The target is the DNA replication protein DnaD from Lactobacillales.

Target sequence: MTYFDAFKTGNLVLPSALLLHFKELFPSSEDFLVWQFFYLQNTTALGDVSPSQIAEIIGKEVADVNQSISNLTENGLLQYRTIELNGEIELIFDASLAFERLDSLLDTQTPVATAQNPKIN

Starting minibinder: SFAARHFAALQIIKKMPDKEKQLKALIRLKKAELLHIAEEGGALSEFIEAYNVVQQSKREARKAREERRRRERRGN

Folding the sequences together gives this model.
Amino acid sequence: MTYFDAFKTGNLVLPSALLLHFKELFPSSEDFLVWQFFYLQNTTALGDVSPSQIAEIIGKEVADVNQSISNLTENGLLQYRTIELNGEIELIFDASLAFERLDSLLDTQTPVATAQNPKIN
Amino acid sequence: SFAARHFAALQIIKKMPDKEKQLKALIRLKKAELLHIAEEGGALSEFIEAYNVVQQSKREARKAREERRRRERRGN
Repeated sequence: MTYFDAFKTGNLVLPSALLLHFKELFPSSEDFLVWQFFYLQNTTALGDVSPSQIAEIIGKEVADVNQSISNLTENGLLQYRTIELNGEIELIFDASLAFERLDSLLDTQTPVATAQNPKIN
Repeated sequence: SFAARHFAALQIIKKMPDKEKQLKALIRLKKAELLHIAEEGGALSEFIEAYNVVQQSKREARKAREERRRRERRGN
């Protein structure tokens, strides 16, 4: 795969605030990395990021990835859901709840990397 | 029972000659298993295992479709 081909397959786009606050939201950096694959699957046309593919990509065992999925689900950072697609029921892991938690964290107006700006209107 | 019906369906699917149709049938069967686990309050680990099978089967079905399309282009 060329560098240009990688751009054409899709892009992971995250708010910088999620990266800057990840330790306050996710159980571990490995769980955060695994979460990003499900978020990518939720937000792009990229298909089929199976747990076995995630394991291969990040250099871990499938059991490690399955443990991360379990940790994330138990912490409410992933939620399996049903959706309807072309008249068929699909079961997915929805990653979007992390952003509600990020919103709540930012609403506490705790300074992080900046001096203070508790309200950005 | 659900287990008996699921096993019987697997036996029929294994005999299907069309790879793409076979994989689609397996995907449907495994989705039913996922729903069953979710509805019965089954273990999250069992749900994740079935999810793994669904995702792998989808990838194989896509590969089979791509292989068929390549054969059709070469036959032209």

All structures and changes in binding described here were predicted by computation, and none was measured.

## Variant 1: position 38

With alanine 38 changed to methionine, the binder was predicted to hold the target far more firmly. Ala38, on the binder's second helix, had reached only the target's Tyr80, whereas methionine also lay against Arg81, Thr82 and Leu91. Its long, flexible side chain probably filled space over these strands that a methyl group left empty. This variant became the reference.

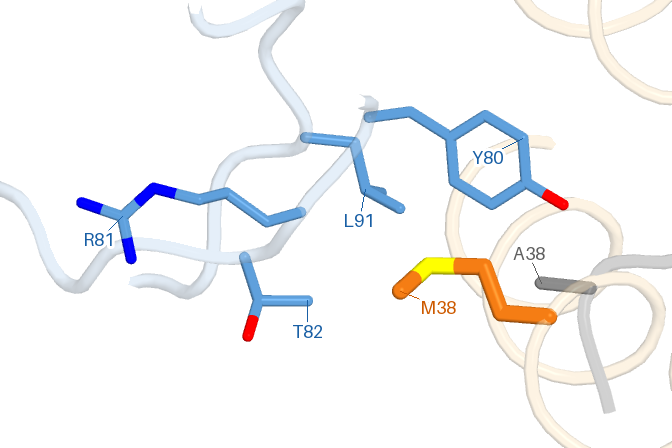
Alanine 38 to methionine, with the old side chain in gray, the new one in orange, and the target's Tyr80, Arg81, Thr82 and Leu91 in blue. In every panel, a dashed line is a polar contact in that particular model; the text follows the consensus of the predictions, so the two can differ.

## Variant 2: position 58

Lysine 58 to phenylalanine, on the third helix, was modelled as a strongly affinity-reducing mutation. The lysine had formed salt bridges with the target's Asp48 and Glu90, which an uncharged ring cannot do. That loss is a likely cause, although the variant gave no reliable complex to inspect.

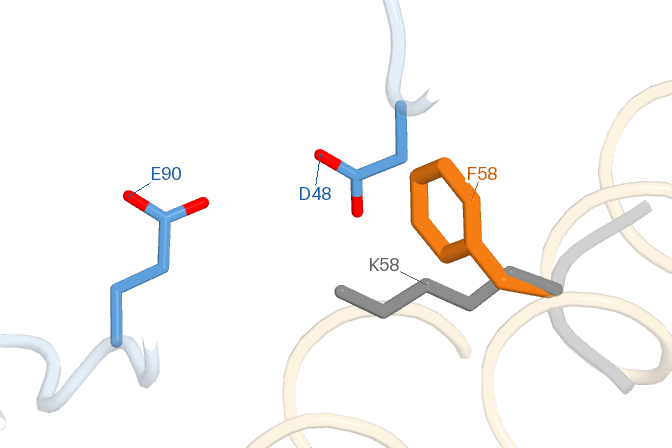
Lysine 58 to phenylalanine, beside the target's Asp48 and Glu90.

## Variant 3: positions 48 and 52

Isoleucine 48 to proline, together with asparagine 52 to valine, severely impaired predicted binding. Ile48 had rested on the target helix carrying Asn66, Ile69 and Ser70, while Asn52 touched the target's Pro51 and hydrogen-bonded to Asn66. The variant could not be placed with confidence. Proline tends to disrupt a helix and valine's side chain cannot hydrogen-bond, so either could have contributed.

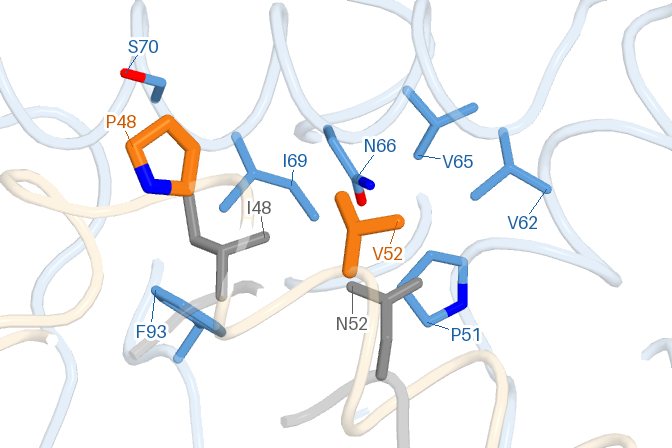
Isoleucine 48 to proline and asparagine 52 to valine, laid onto the reference pose near the target's Pro51, Asn66, Ile69 and Ser70.

## Variant 4: position 51

The computed affinity of the tyrosine 51 to leucine variant fell sharply. The tyrosine had sat against the target's Phe38, Pro51 and Phe93, a cluster of rings well suited to an aromatic partner. No dependable binding mode emerged with leucine, suggesting that hydrophobicity without the ring's reach and flat face was insufficient.

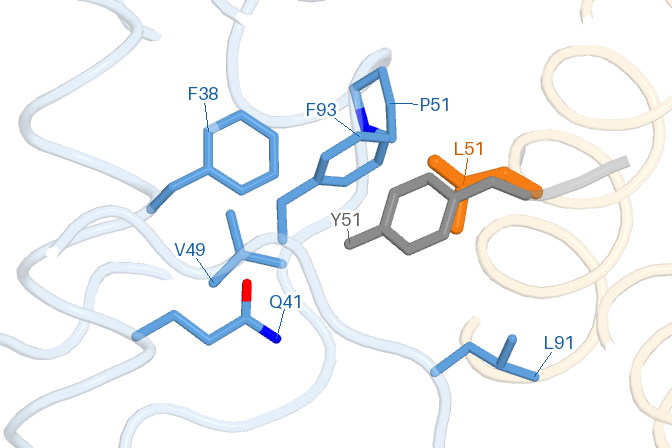
Tyrosine 51 to leucine, superimposed on the reference pose among the target's Phe38, Pro51 and Phe93.

## Variant 5: positions 31 and 47

With lysine 31 changed to threonine and phenylalanine 47 to tyrosine, the binder was expected to hold far less firmly. Lys31 had paired with the target's Glu88 and Glu90, hydrogen-bonded to the Ile89 backbone and leaned on Leu91. Phe47 had covered the target's Tyr80, Leu91 and Phe93. Threonine is too short and neutral to replace the lysine, but the new complex was uncertain and the two effects were not separated here.

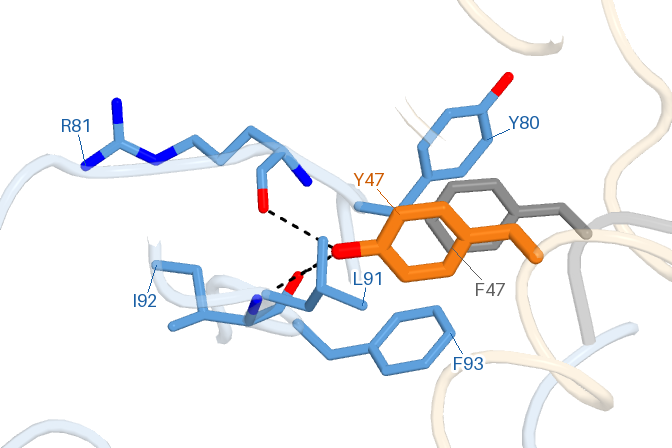
Phenylalanine 47 to tyrosine, with the target's Tyr80, Leu91 and Phe93.

## Variant 6: position 51

Tyrosine 51 to alanine was a strongly affinity-reducing mutation in the prediction, and left no trustworthy complex. It removed the ring that had met the target's Phe38, Pro51 and Phe93. As with leucine, the likeliest explanation is lost aromatic packing.

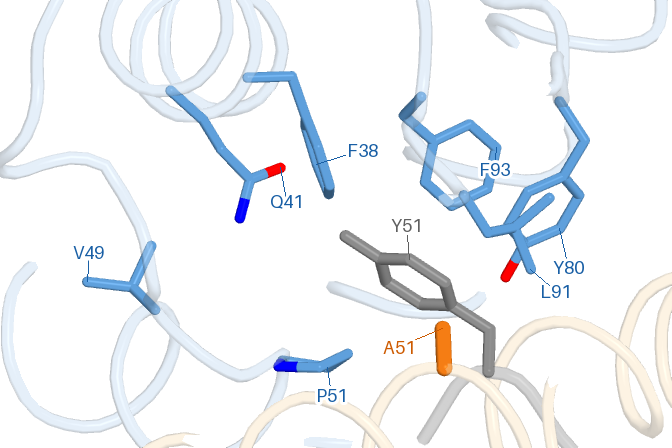
Tyrosine 51 to alanine, facing the target's Phe38, Gln41, Pro51 and Phe93.

## Variant 7: position 47

Phenylalanine 47 to tyrosine, this time alone, impaired modelled binding. The ring kept its neighbours, and its hydroxyl hydrogen-bonded to the target backbone at Arg81 and Ile92. Despite some gains elsewhere, the binder's Lys31 lost its salt bridge to Glu88, and both Lys31 and Leu35 came off the target's Leu91. Accommodating the hydroxyl may have cost more than its bonds returned.

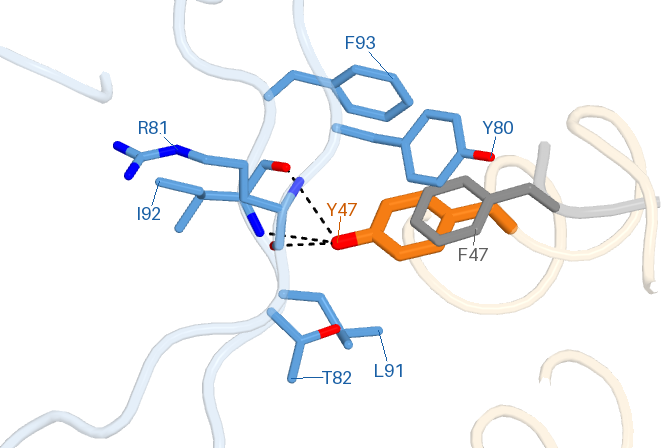
Phenylalanine 47 to tyrosine, near the target's Tyr80, Arg81, Leu91, Ile92 and Phe93.

## Variant 8: positions 38 and 44

For methionine 38 to isoleucine with leucine 44 to asparagine, predicted affinity decreased greatly. Met38 had stretched across the target's strands, and Leu44 had touched its Ser70, Thr73 and Tyr80. Isoleucine is shorter than methionine and asparagine is polar, so both patches may have suffered, but no convincing pose was available to show this.

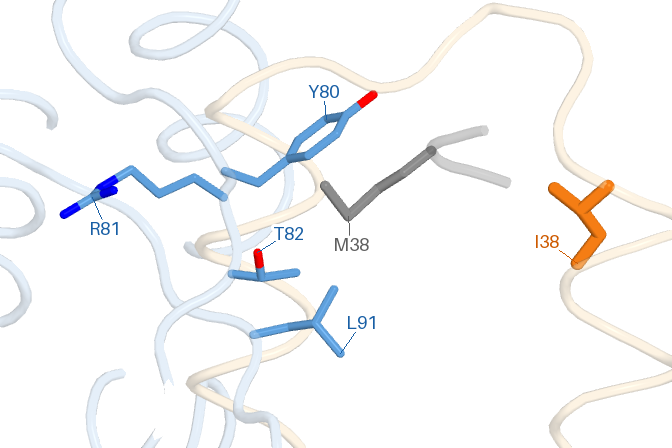
Methionine 38 to isoleucine, placed on the reference pose by the target's Tyr80, Arg81, Thr82 and Leu91.

## Variant 9: positions 44 and 47

With leucine 44 changed to threonine and phenylalanine 47 to leucine, the modelled binder held much less firmly. Of their former target partners, residue 44 kept only Ser70 and residue 47 only Tyr80. The binder's Leu35 also left Leu91. Shrinking both side chains apparently thinned the hydrophobic centre with nothing to refill it.

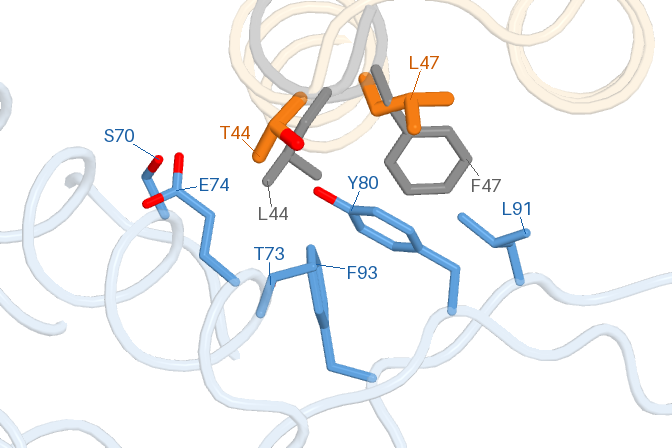
Leucine 44 to threonine and phenylalanine 47 to leucine, with the target's Ser70, Thr73, Tyr80, Leu91 and Phe93.

## Variant 10: position 31

Lysine 31 to tyrosine was computed to reduce affinity greatly, and the bound arrangement became uncertain. Tyrosine has no positive charge to offer the target's Glu88 and Glu90. This single mutation supported the importance of Lys31, which variant 5 had only suggested.

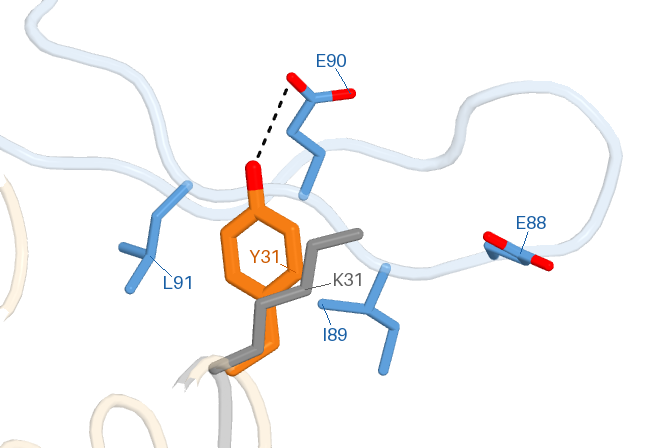
Lysine 31 to tyrosine, alongside the target's Glu88, Ile89, Glu90 and Leu91.

## Variant 11: positions 52 and 74

Asparagine 52 to aspartate, combined with arginine 74 to glycine, improved predicted binding. Residue 52 stayed on the target's Pro51 but traded its hydrogen bond to Asn66 for bonds to Ser50 and Ser52, including the Ser52 backbone. A carboxylate suits such a site at the start of a helix. The binder's Tyr51 also gained a bond to Gln41, and its Gln55 one to the Gly47 backbone. Residue 74 made no lasting target contact in either form, so the aspartate is the likelier cause, though it was not tested alone. Both mutations entered the reference.

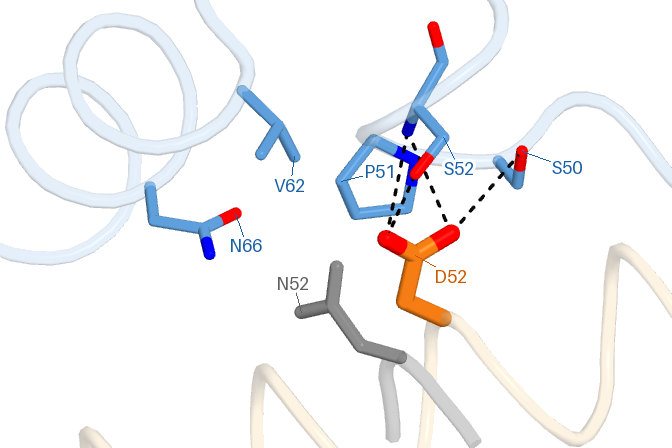
Asparagine 52 to aspartate, with the target's Ser50, Pro51, Ser52 and Asn66.

## Variant 12: positions 55 and 71

Expected affinity dropped steeply for glutamine 55 to alanine with arginine 71 to alanine. Gln55 had run along the target loop from Gly47 to Ser50, bonding to its backbone, while alanine reached only Ser50. Residue 71 had no steady partner on the target before or after, which points toward the lost loop contacts without proving them responsible.

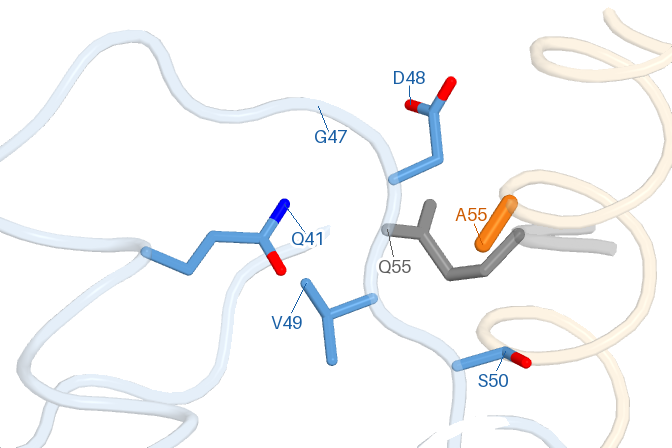
Glutamine 55 to alanine, beside the target's Gly47, Asp48, Val49 and Ser50.

## Variant 13: position 35

With leucine 35 changed to valine, the binder was predicted to hold less firmly. Valine still touched the target's Leu91 and polar contacts appeared elsewhere, so the contacts do not explain the decline. Valine's lower helix propensity is one possibility.

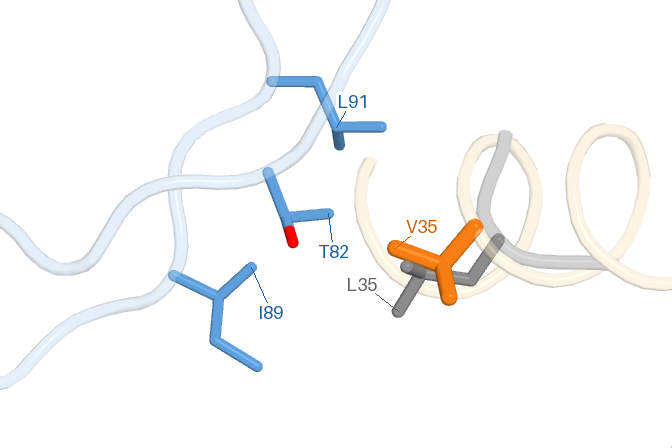
Leucine 35 to valine, near the target's Thr82, Ile89 and Leu91.

## Variant 14: positions 38 and 51

Methionine 38 to glutamine plus tyrosine 51 to phenylalanine was modelled as strongly affinity-reducing. Glutamine kept the target's Tyr80 but lost Thr82 and Leu91. Phenylalanine kept the target's Pro51 and Phe93 but lost Phe38 and the hydrogen bond to Gln41. Both the added polarity at 38 and the missing hydroxyl at 51 could have mattered.

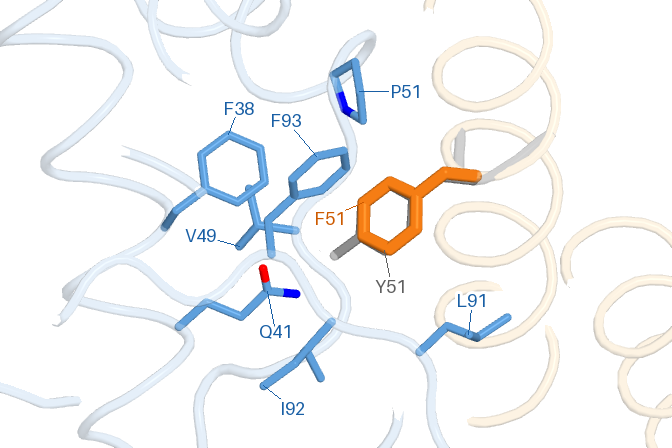
Tyrosine 51 to phenylalanine, among the target's Phe38, Gln41, Pro51 and Phe93.

## Variant 15: positions 47 and 59

Phenylalanine 47 to tyrosine with arginine 59 to glutamine greatly impaired computed binding. Tyr47 lost the target's Leu91, and the binder's Met38 slipped off Thr82 and Leu91. Arg59 had leaned on the target's Gln53, whereas glutamine hydrogen-bonded to it and to the Asp48 backbone. As in variant 7, new hydrogen bonds seemed not to repay disturbed packing.

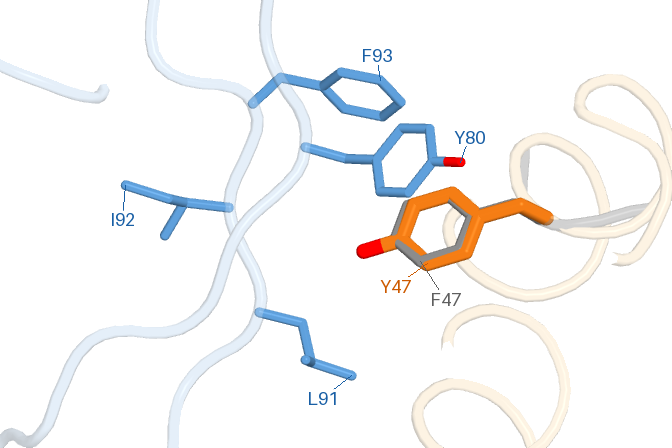
Phenylalanine 47 to tyrosine, against the target's Tyr80, Leu91, Ile92 and Phe93.

## Variant 16: positions 34 and 47

For leucine 34 to methionine with phenylalanine 47 to serine, predicted affinity increased. Serine retained only the target's Tyr80, giving up Leu91 and Phe93. However, residue 34 added Tyr80 to its contact with Leu91, and the binder's Ile48 now reached Phe93. These neighbours plausibly took over the ring's space, although neither mutation was tested alone. Both were carried forward.

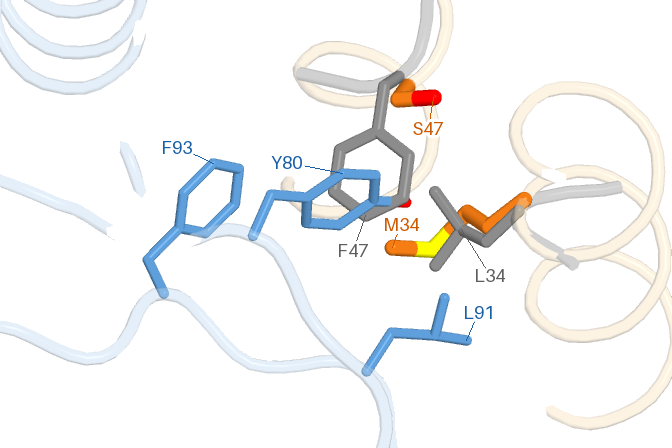
Leucine 34 to methionine and phenylalanine 47 to serine, with the target's Tyr80, Leu91 and Phe93.

## The resulting design

Variant 16 ranked best overall, with predicted binding far better than the start. It carried Met34, Met38, Ser47, Asp52 and Gly74.

Final sequence: SFAARHFAALQIIKKMPDKEKQLKALIRLKKAEMLHIMEEGGALSESIEAYDVVQQSKREARKAREERRRRERGGN

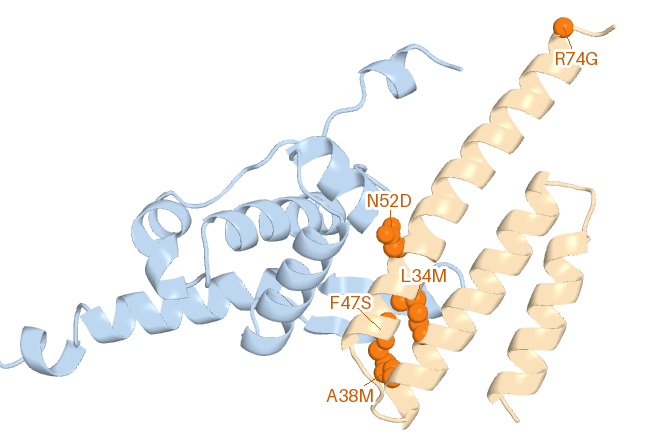
The whole final complex, with the target in pale blue, the binder in pale orange, and side chains that differ from the start as orange spheres.

The predictions favor a binder that covers the target's Tyr80 and Leu91 with long hydrophobic side chains: methionine at 38, leucine at 35, and methionine at 34 when paired with serine at 47. Binder residues Leu44 and Ile48 extend this surface onto the adjoining target helix, and position 51 is best kept as tyrosine, against the target's Phe38, Pro51 and Phe93.

Around that core, they favor lysines at 31 and 58 for the target's Glu88, Glu90 and Asp48, probably with aspartate at 52 for its serines and glutamine at 55 for its loop. They argue against aromatics in place of those lysines, leucine or alanine at 51, tyrosine at 47, valine at 35, and shrinking the core without a neighbour to fill the gap. Proline within the third helix is also best avoided, though it was tried only alongside another mutation.